A tryptophan just before the C-terminus of the target, a bacterial family 19 glycoside hydrolase, presents a broad aromatic surface at the edge of a mostly helical, hydrophobic site. The binder is a 68-residue miniprotein.

Target sequence: MFGRFAIAESTLRVVHFIAQMMHESGALTREYENLNYSAQRLAQVWPCRFAPHGPLDPEAYANNPRKLANEVYGGRMGNTAPDDGYDYRGRGLLQLTGKGNYAAATCRVRCSLPGAPDFVREPDAVLAPAWCLAVAAAEWASRGCNELADANDLERITRRVNGGTTGLPERREWLRKTRLAWP

Starting binder sequence: FSDRVLQLIEMFKELGHPKFDRNLRRFKKYARKHADASDSRIVKAYLYIELSGDDSDDFDGVDFDAFV

The two are predicted to dock like this:
């Protein structure tokens, strides 16, 4: 699978992929993103959405992953139906998020593995052992991350994978450690 | 091994670590010595073996939680 996305062609590509994977998956401890927030935490993370600086009552969303996911992801990334934000929440090694991205992953994985299910119909299938690495590899390649890894550009990879630079120090530390292990 | 551990072995095989076979032997030795360890502990030990750069055959004293 990795050979079809050209990641295994260089040590530098592999160690950059691992650095993002380890951060996004919490060192392989996280299948689903954590959307179980306290009210205080919601106001800190989304200050423009939640009181005191936003219009929403954080107590109404606290410890409610479904309601929170639909609030923060609804209307984005192809999430057009009322429950799509929750149904297509972050999953897997690179935390695939959004109905449009699940549809694209289906197409990309099926190019190499034609037996793969429709991840839009079965979003939990992205976690299955048969598909989870292929989904992550396809997403990585589709975002042009191989070329950025060849340039050793951790920051631009992080922007492509995450949409910003959240967690860049941790990703840099994973890259540093992994480069020592992968001569 | 648990299904999770088997998945990790296959994943690191596909990633192409140049020492994969040696690391798998080191991991099997560790797992046999620590047959009562939790699945979480076994997973962290494998991550250390594959990702730390520690080539020693004896890493029982390593704090895997601090590494990950």
């Amino acid at each position: 699978m990795f050979g079809r996305f050209a990641i295994a062609e260089s040590t530098l590509r592999v160690v950059h992929f691992i650095a993002q994977m380890m951060h996004e998956s919490g060192a392989l401890t996280r299948e689903y993103e954590n959307l179980n927030y306290s009210a205080q935490r919601l106001a800190q993370v989304w200050p423009c959405r939640f009181a005191p600086h936003g219009p929403l009552d954080p107590e109404a969303y606290a410890n409610n992953p479904r309601k929170l996911a639909n609030e923060v992801y609804g209307g984005r990334m192809g999430n057009t139906a009322p429950d799509d934000g929750y149904d297509y929440r972050g999953r897997g090694l690179l935390q695939l998020t959004g109905k449009g991205n699940y549809a694209a992953a289906t197409c990309r994985v099926r190019c190499s593995l034609p037996g793969a299910p429709d991840f839009v119909r079965e979003p939990d299938a992205v976690l299955a052992p048969a598909w989870c690495l292929a989904v992550a590899a396809a997403e990585w390649a589709s975002r042009g991350c191989n070329e950025l890894a060849d340039a050793n550009d951790l920051e631009r990879i992080t922007r492509r994978v995450n949409g910003g630079t959240t967690g860049l120090p941790e990703r840099r530390e994973w890259l540093r450690k992994t480069r020592l292990a992968w001569p | 091994f648990s299904d999770r551990v088997l998945q990790l072995i296959e994943m690191f095989k596909e990633l192409g670590h140049p020492k994969f076979d040696r690391n798998l032997r080191r991991f099997k030795k560790y797992a046999r010595k620590h047959a009562d360890a939790s699945d979480s502990r076994i997973v962290k030990a494998y991550l250390y073996i594959e990702l730390s750069g520690d080539d020693s055959d004896d890493f029982d004293g390593v704090d895997f939680d601090a590494f990950v």

The binder's first helix runs across target L28, P129 and L133 toward that tryptophan, W182. The following loop, the third helix and the tail add further contacts. All structures and outcomes here are predictions from a structural model, plausible but untested by experiment. Each variant is made from the template, the best design so far, and compared with it.

## Variant 1: Q7I+Y46F

Binder Q7 rests against target P129, while Y46, in the third helix, makes no consistent contact. The pair brings a large predicted gain and becomes the template.

The new isoleucine reaches target P129, C132 and L133, and F46 stays clear. Binder L51 also shifts away from target I18, M22 and W182 and picks up W174. Isoleucine plausibly suits its nonpolar patch better than glutamine, but neither mutation is tested alone.

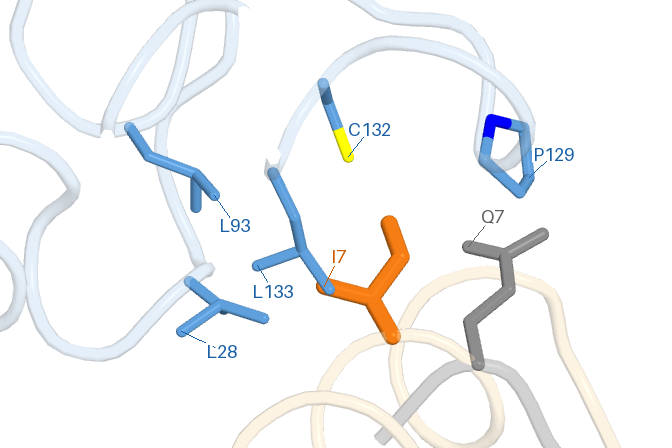
Q7I beside target L28, L93, P129, C132 and L133, with the old side chain gray, the new one orange and target residues blue. Dashes in these pictures mark polar contacts in a single prediction; only those that persist from model to model count as bonds in the text.

## Variant 2: L8I+L51E

Binder L8 touches target L28, and L51 lies against target W174, T178 and A181. Predicted binding is sharply reduced.

The model cannot place this variant reliably, so its contacts are unknown. A charge in a largely nonpolar spot could be responsible, as could the altered branching at position 8.

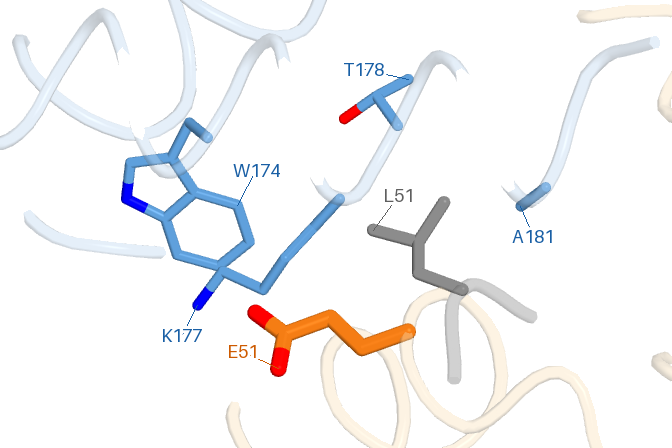
L51E, overlaid on the template's pose, near target W174, K177, T178 and A181.

## Variant 3: H17F

In the binder's loop, H17 contacts target W182 and hydrogen-bonds to the backbone of A181. Predicted binding is essentially unchanged, and the template stays.

Phenylalanine loses the bond but touches target V14, I18, T178, A181 and W182, while binder F12 and L15 lose W182. The gains and losses may simply cancel.

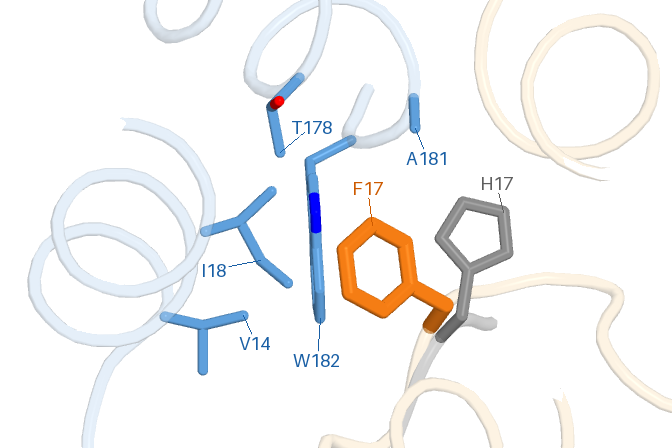
H17F among target V14, I18, T178, A181 and W182.

## Variant 4: E14F

Binder E14, late in the first helix, leans on target F2. The predicted effect is negative.

The ring finds only that same partner, and binder E10 loses target L133. The added bulk apparently earns nothing, though the contacts do not fully explain the loss.

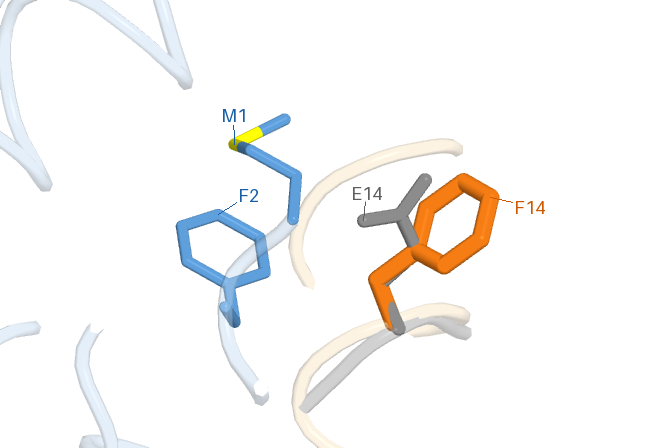
E14F next to target M1 and F2.

## Variant 5: L15E

Binder L15 nestles among target F2, V14, F17, I18 and W182. This variant suffers a large predicted loss.

Glutamate keeps three of those partners but loses target F17 and I18. It probably fills the pocket poorly, and burying a carboxylate without a polar partner is costly.

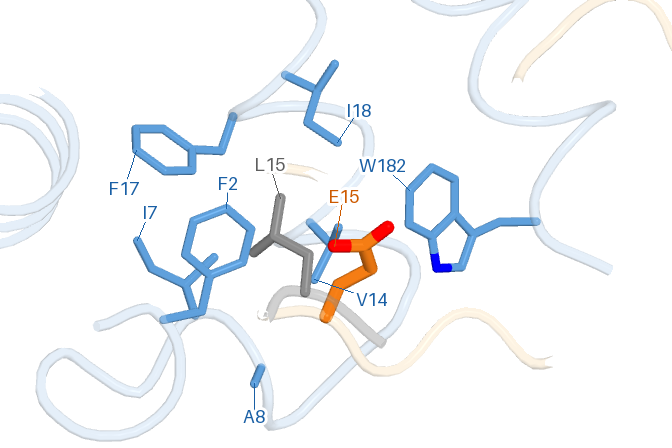
L15E with target F2, I7, A8, V14, F17, I18 and W182.

## Variant 6: E14V

The template's E14, which contacts target F2, now becomes valine. The predicted effect is about neutral, so the mutation is not kept.

Valine still reaches target F2. The charge seems dispensable here, with a small hydrophobic side chain tolerated better than a large ring.

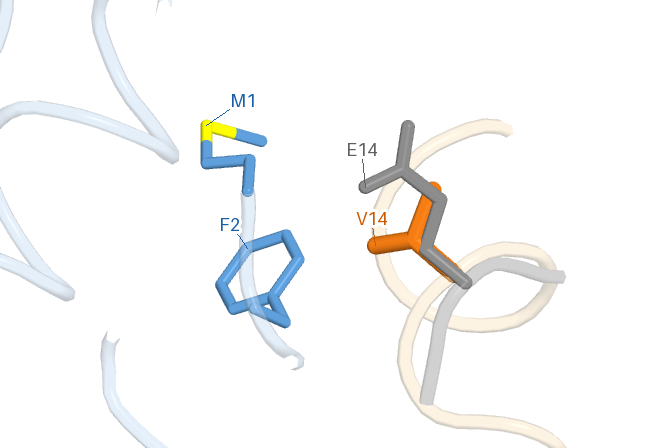
E14V beside target M1 and F2.

## Variant 7: F12Q

The ring of binder F12 meets target W182. With glutamine, predicted binding is greatly reduced.

Q12 still touches the tryptophan, while binder L51 loses target T178. A flexible amide is probably a poor substitute for a broad aromatic face.

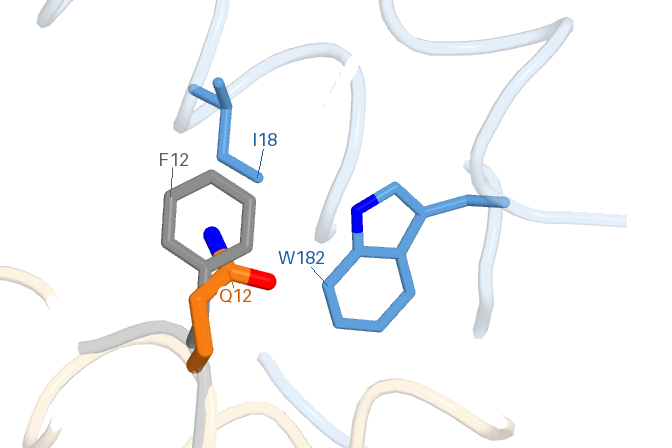
F12Q near target I18 and W182.

## Variant 8: E14H+F67V

Binder E14 touches target F2, and F67, in the tail, meets target K177 through both packing and a backbone hydrogen bond. The predicted effect is strongly negative.

Histidine retains target F2, whereas valine keeps only the backbone bond. Losing the ring against the lysine may matter, but the histidine could also contribute.

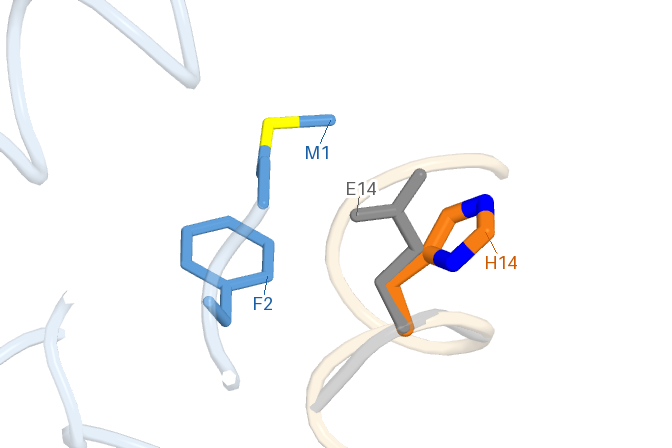
E14H alongside target M1 and F2.

## Variant 9: L15I

Binder L15, surrounded by target F2, V14, F17, I18 and W182, is exchanged for its isomer. A large predicted loss follows.

Like glutamate, isoleucine misses target F17 and I18. Hydrophobicity alone seems insufficient: leucine branches farther from the backbone, which probably lets it fill this pocket.

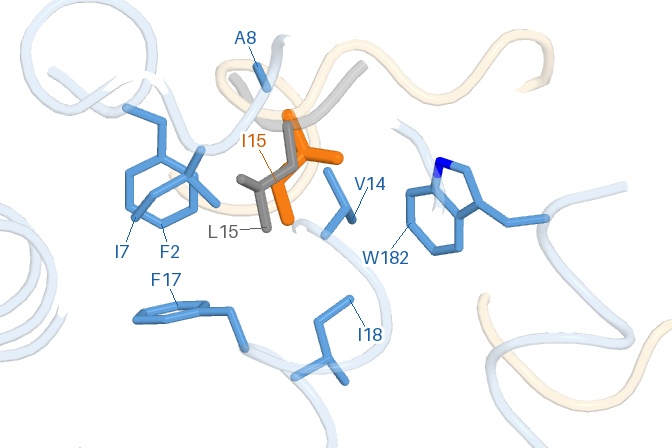
L15I with target F2, I7, A8, V14, F17, I18 and W182.

## Variant 10: H17W+P18H

Binder H17 and P18 both contact target W182, and H17 also bonds to the backbone of target A181. Predicted binding is reduced.

The new tryptophan touches both residues without that bond, and H18 merely grazes target A181. Extra bulk or the loss of proline's rigidity might unsettle the loop, but the two cannot be separated.

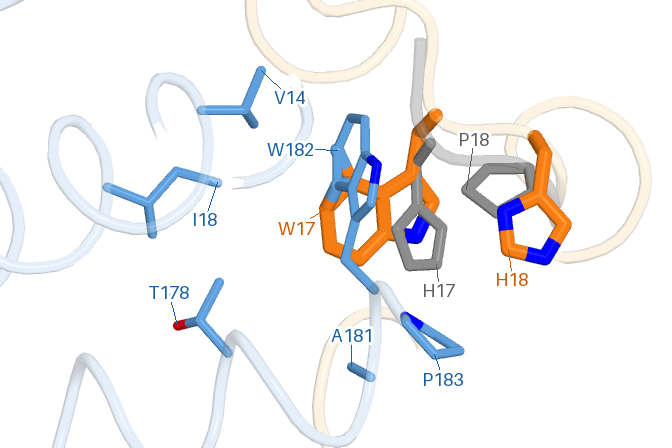
H17W+P18H near target V14, I18, T178, A181, W182 and P183.

## Variant 11: F12L

Binder F12, lying against target W182, this time becomes leucine. The result is a steep predicted loss.

Leucine maintains contact with the tryptophan, but binder L51 loses target W174 and T178. Since polar and aliphatic replacements both fare badly, the ring's size and flatness probably matter, perhaps also in positioning the third helix.

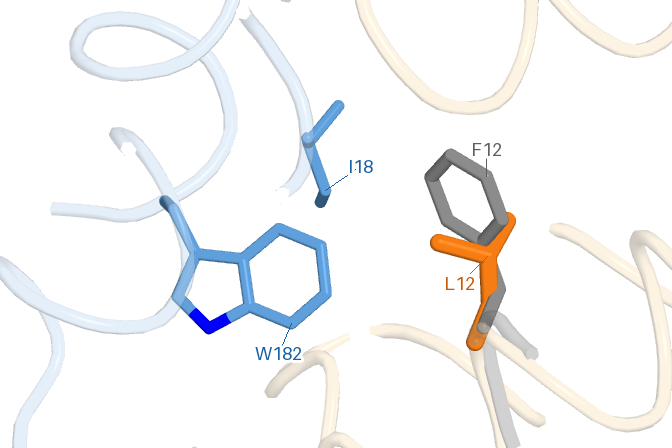
F12L beside target I18 and W182.

## Variant 12: E10T

Binder E10 sits against target L133. The predicted effect is positive, and this variant becomes the template.

Threonine touches the same leucine, and no other contacts change, so they offer no explanation. A short, uncharged side chain may simply be a better neighbor for a nonpolar residue.

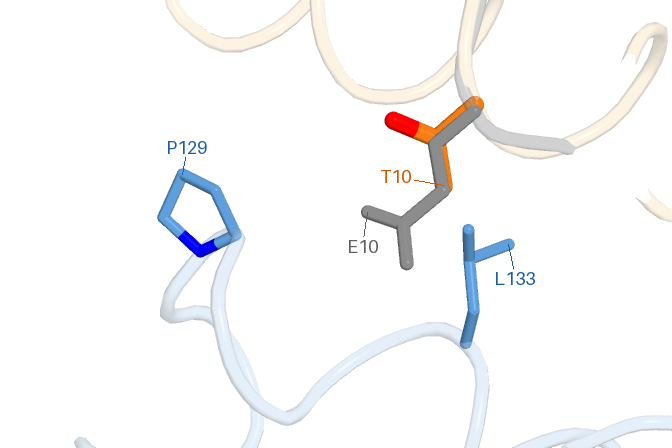
E10T near target P129 and L133.

## Variant 13: I7M+F67V

In the current template, binder I7 contacts target L28, P129, C132 and L133, and F67 lies along target K177. Predicted binding is much reduced.

Methionine keeps only target C132 and L133, and valine again retains just the backbone bond. Both sites lose packing, so either mutation could be responsible.

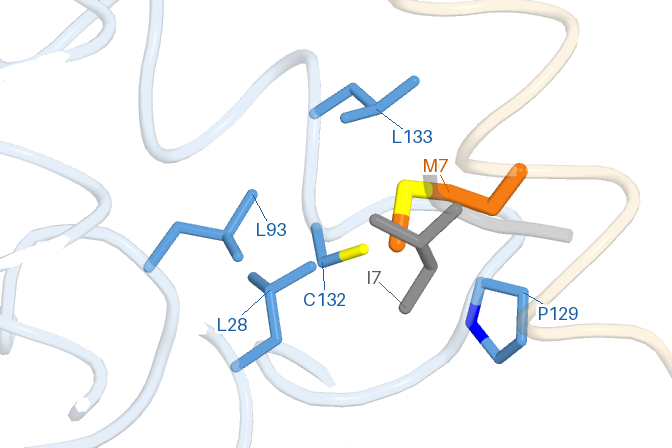
I7M with target L28, L93, P129, C132 and L133.

## Variant 14: L8Y

Binder L8 has a single partner, target L28. Tyrosine produces a large predicted loss.

It reaches target M22 and A27 as well as L28, so more contact need not mean a better fit. The ring may crowd the space or bury its hydroxyl unfavorably.

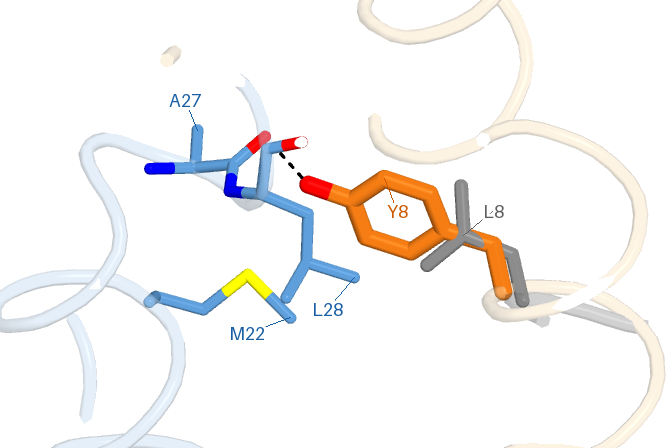
L8Y against target M22, A27 and L28.

## Variant 15: R4N

Binder R4 touches target L28 and hydrogen-bonds to its backbone. Predicted binding stays about level, and the template is retained.

Asparagine preserves both interactions, suggesting that arginine's length and charge are unnecessary here.

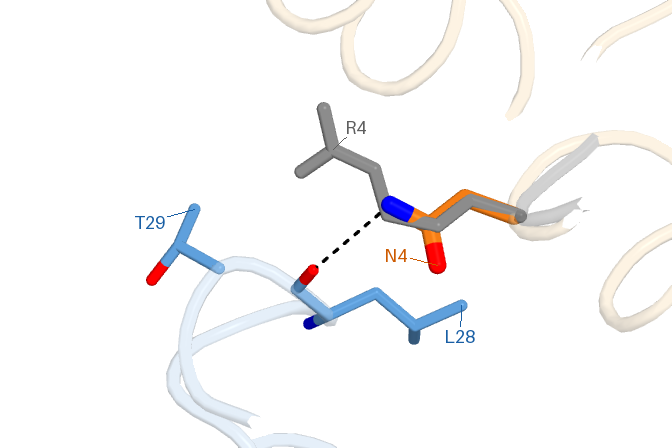
R4N beside target L28 and T29.

## Variant 16: E50M

Binder E50, in the third helix, only brushes target A181. This variant yields a predicted gain and becomes the template.

Methionine is just as peripheral, but nearby contacts rearrange. The backbones of binder L15 and G16 now hydrogen-bond to target W182, while H17 loses its bond to target A181 and L15 its packing with the tryptophan. The benefit may be indirect, arising from how the loop settles.

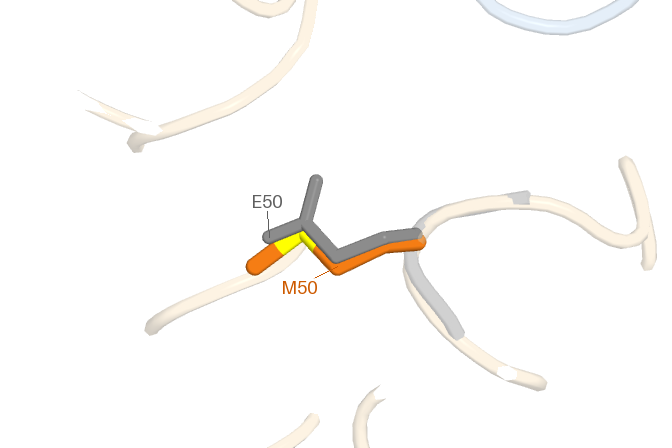
E50M, with no target residue close enough to be drawn.

## What the target favors

The best design carries Q7I+E10T+Y46F+E50M. Its interface is modelled with confidence, and its predicted binding is greatly improved over the start.

Final binder sequence: FSDRVLILITMFKELGHPKFDRNLRRFKKYARKHADASDSRIVKAFLYIMLSGDDSDDFDGVDFDAFV

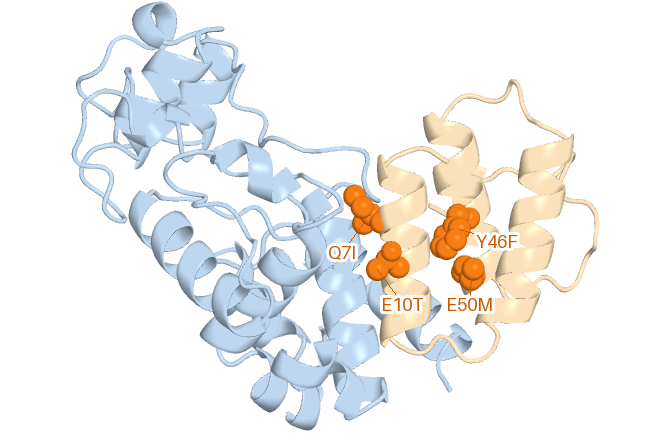
The final complex, with the target pale blue, the binder pale orange and side chains that differ from the start as orange spheres.

The predictions favor closely fitting hydrophobic side chains along the binder's first helix: leucine at 15 in the pocket lined by target F2, V14, F17 and I18, phenylalanine at 12 against target W182, and leucine at 8 beside target L28. Isoleucine at 7, over target P129, C132 and L133, also appears valuable, as do binder L51 and F67 against the target's last helix, although these three are only changed in pairs of mutations.

At the margins, threonine at binder position 10 and methionine at 50 are preferred to glutamate. Position 4 tolerates asparagine, 14 valine and 17 phenylalanine. The predictions argue against charge or altered branching at 15, loss of the ring at 12, and bulky aromatics at 8 or 14.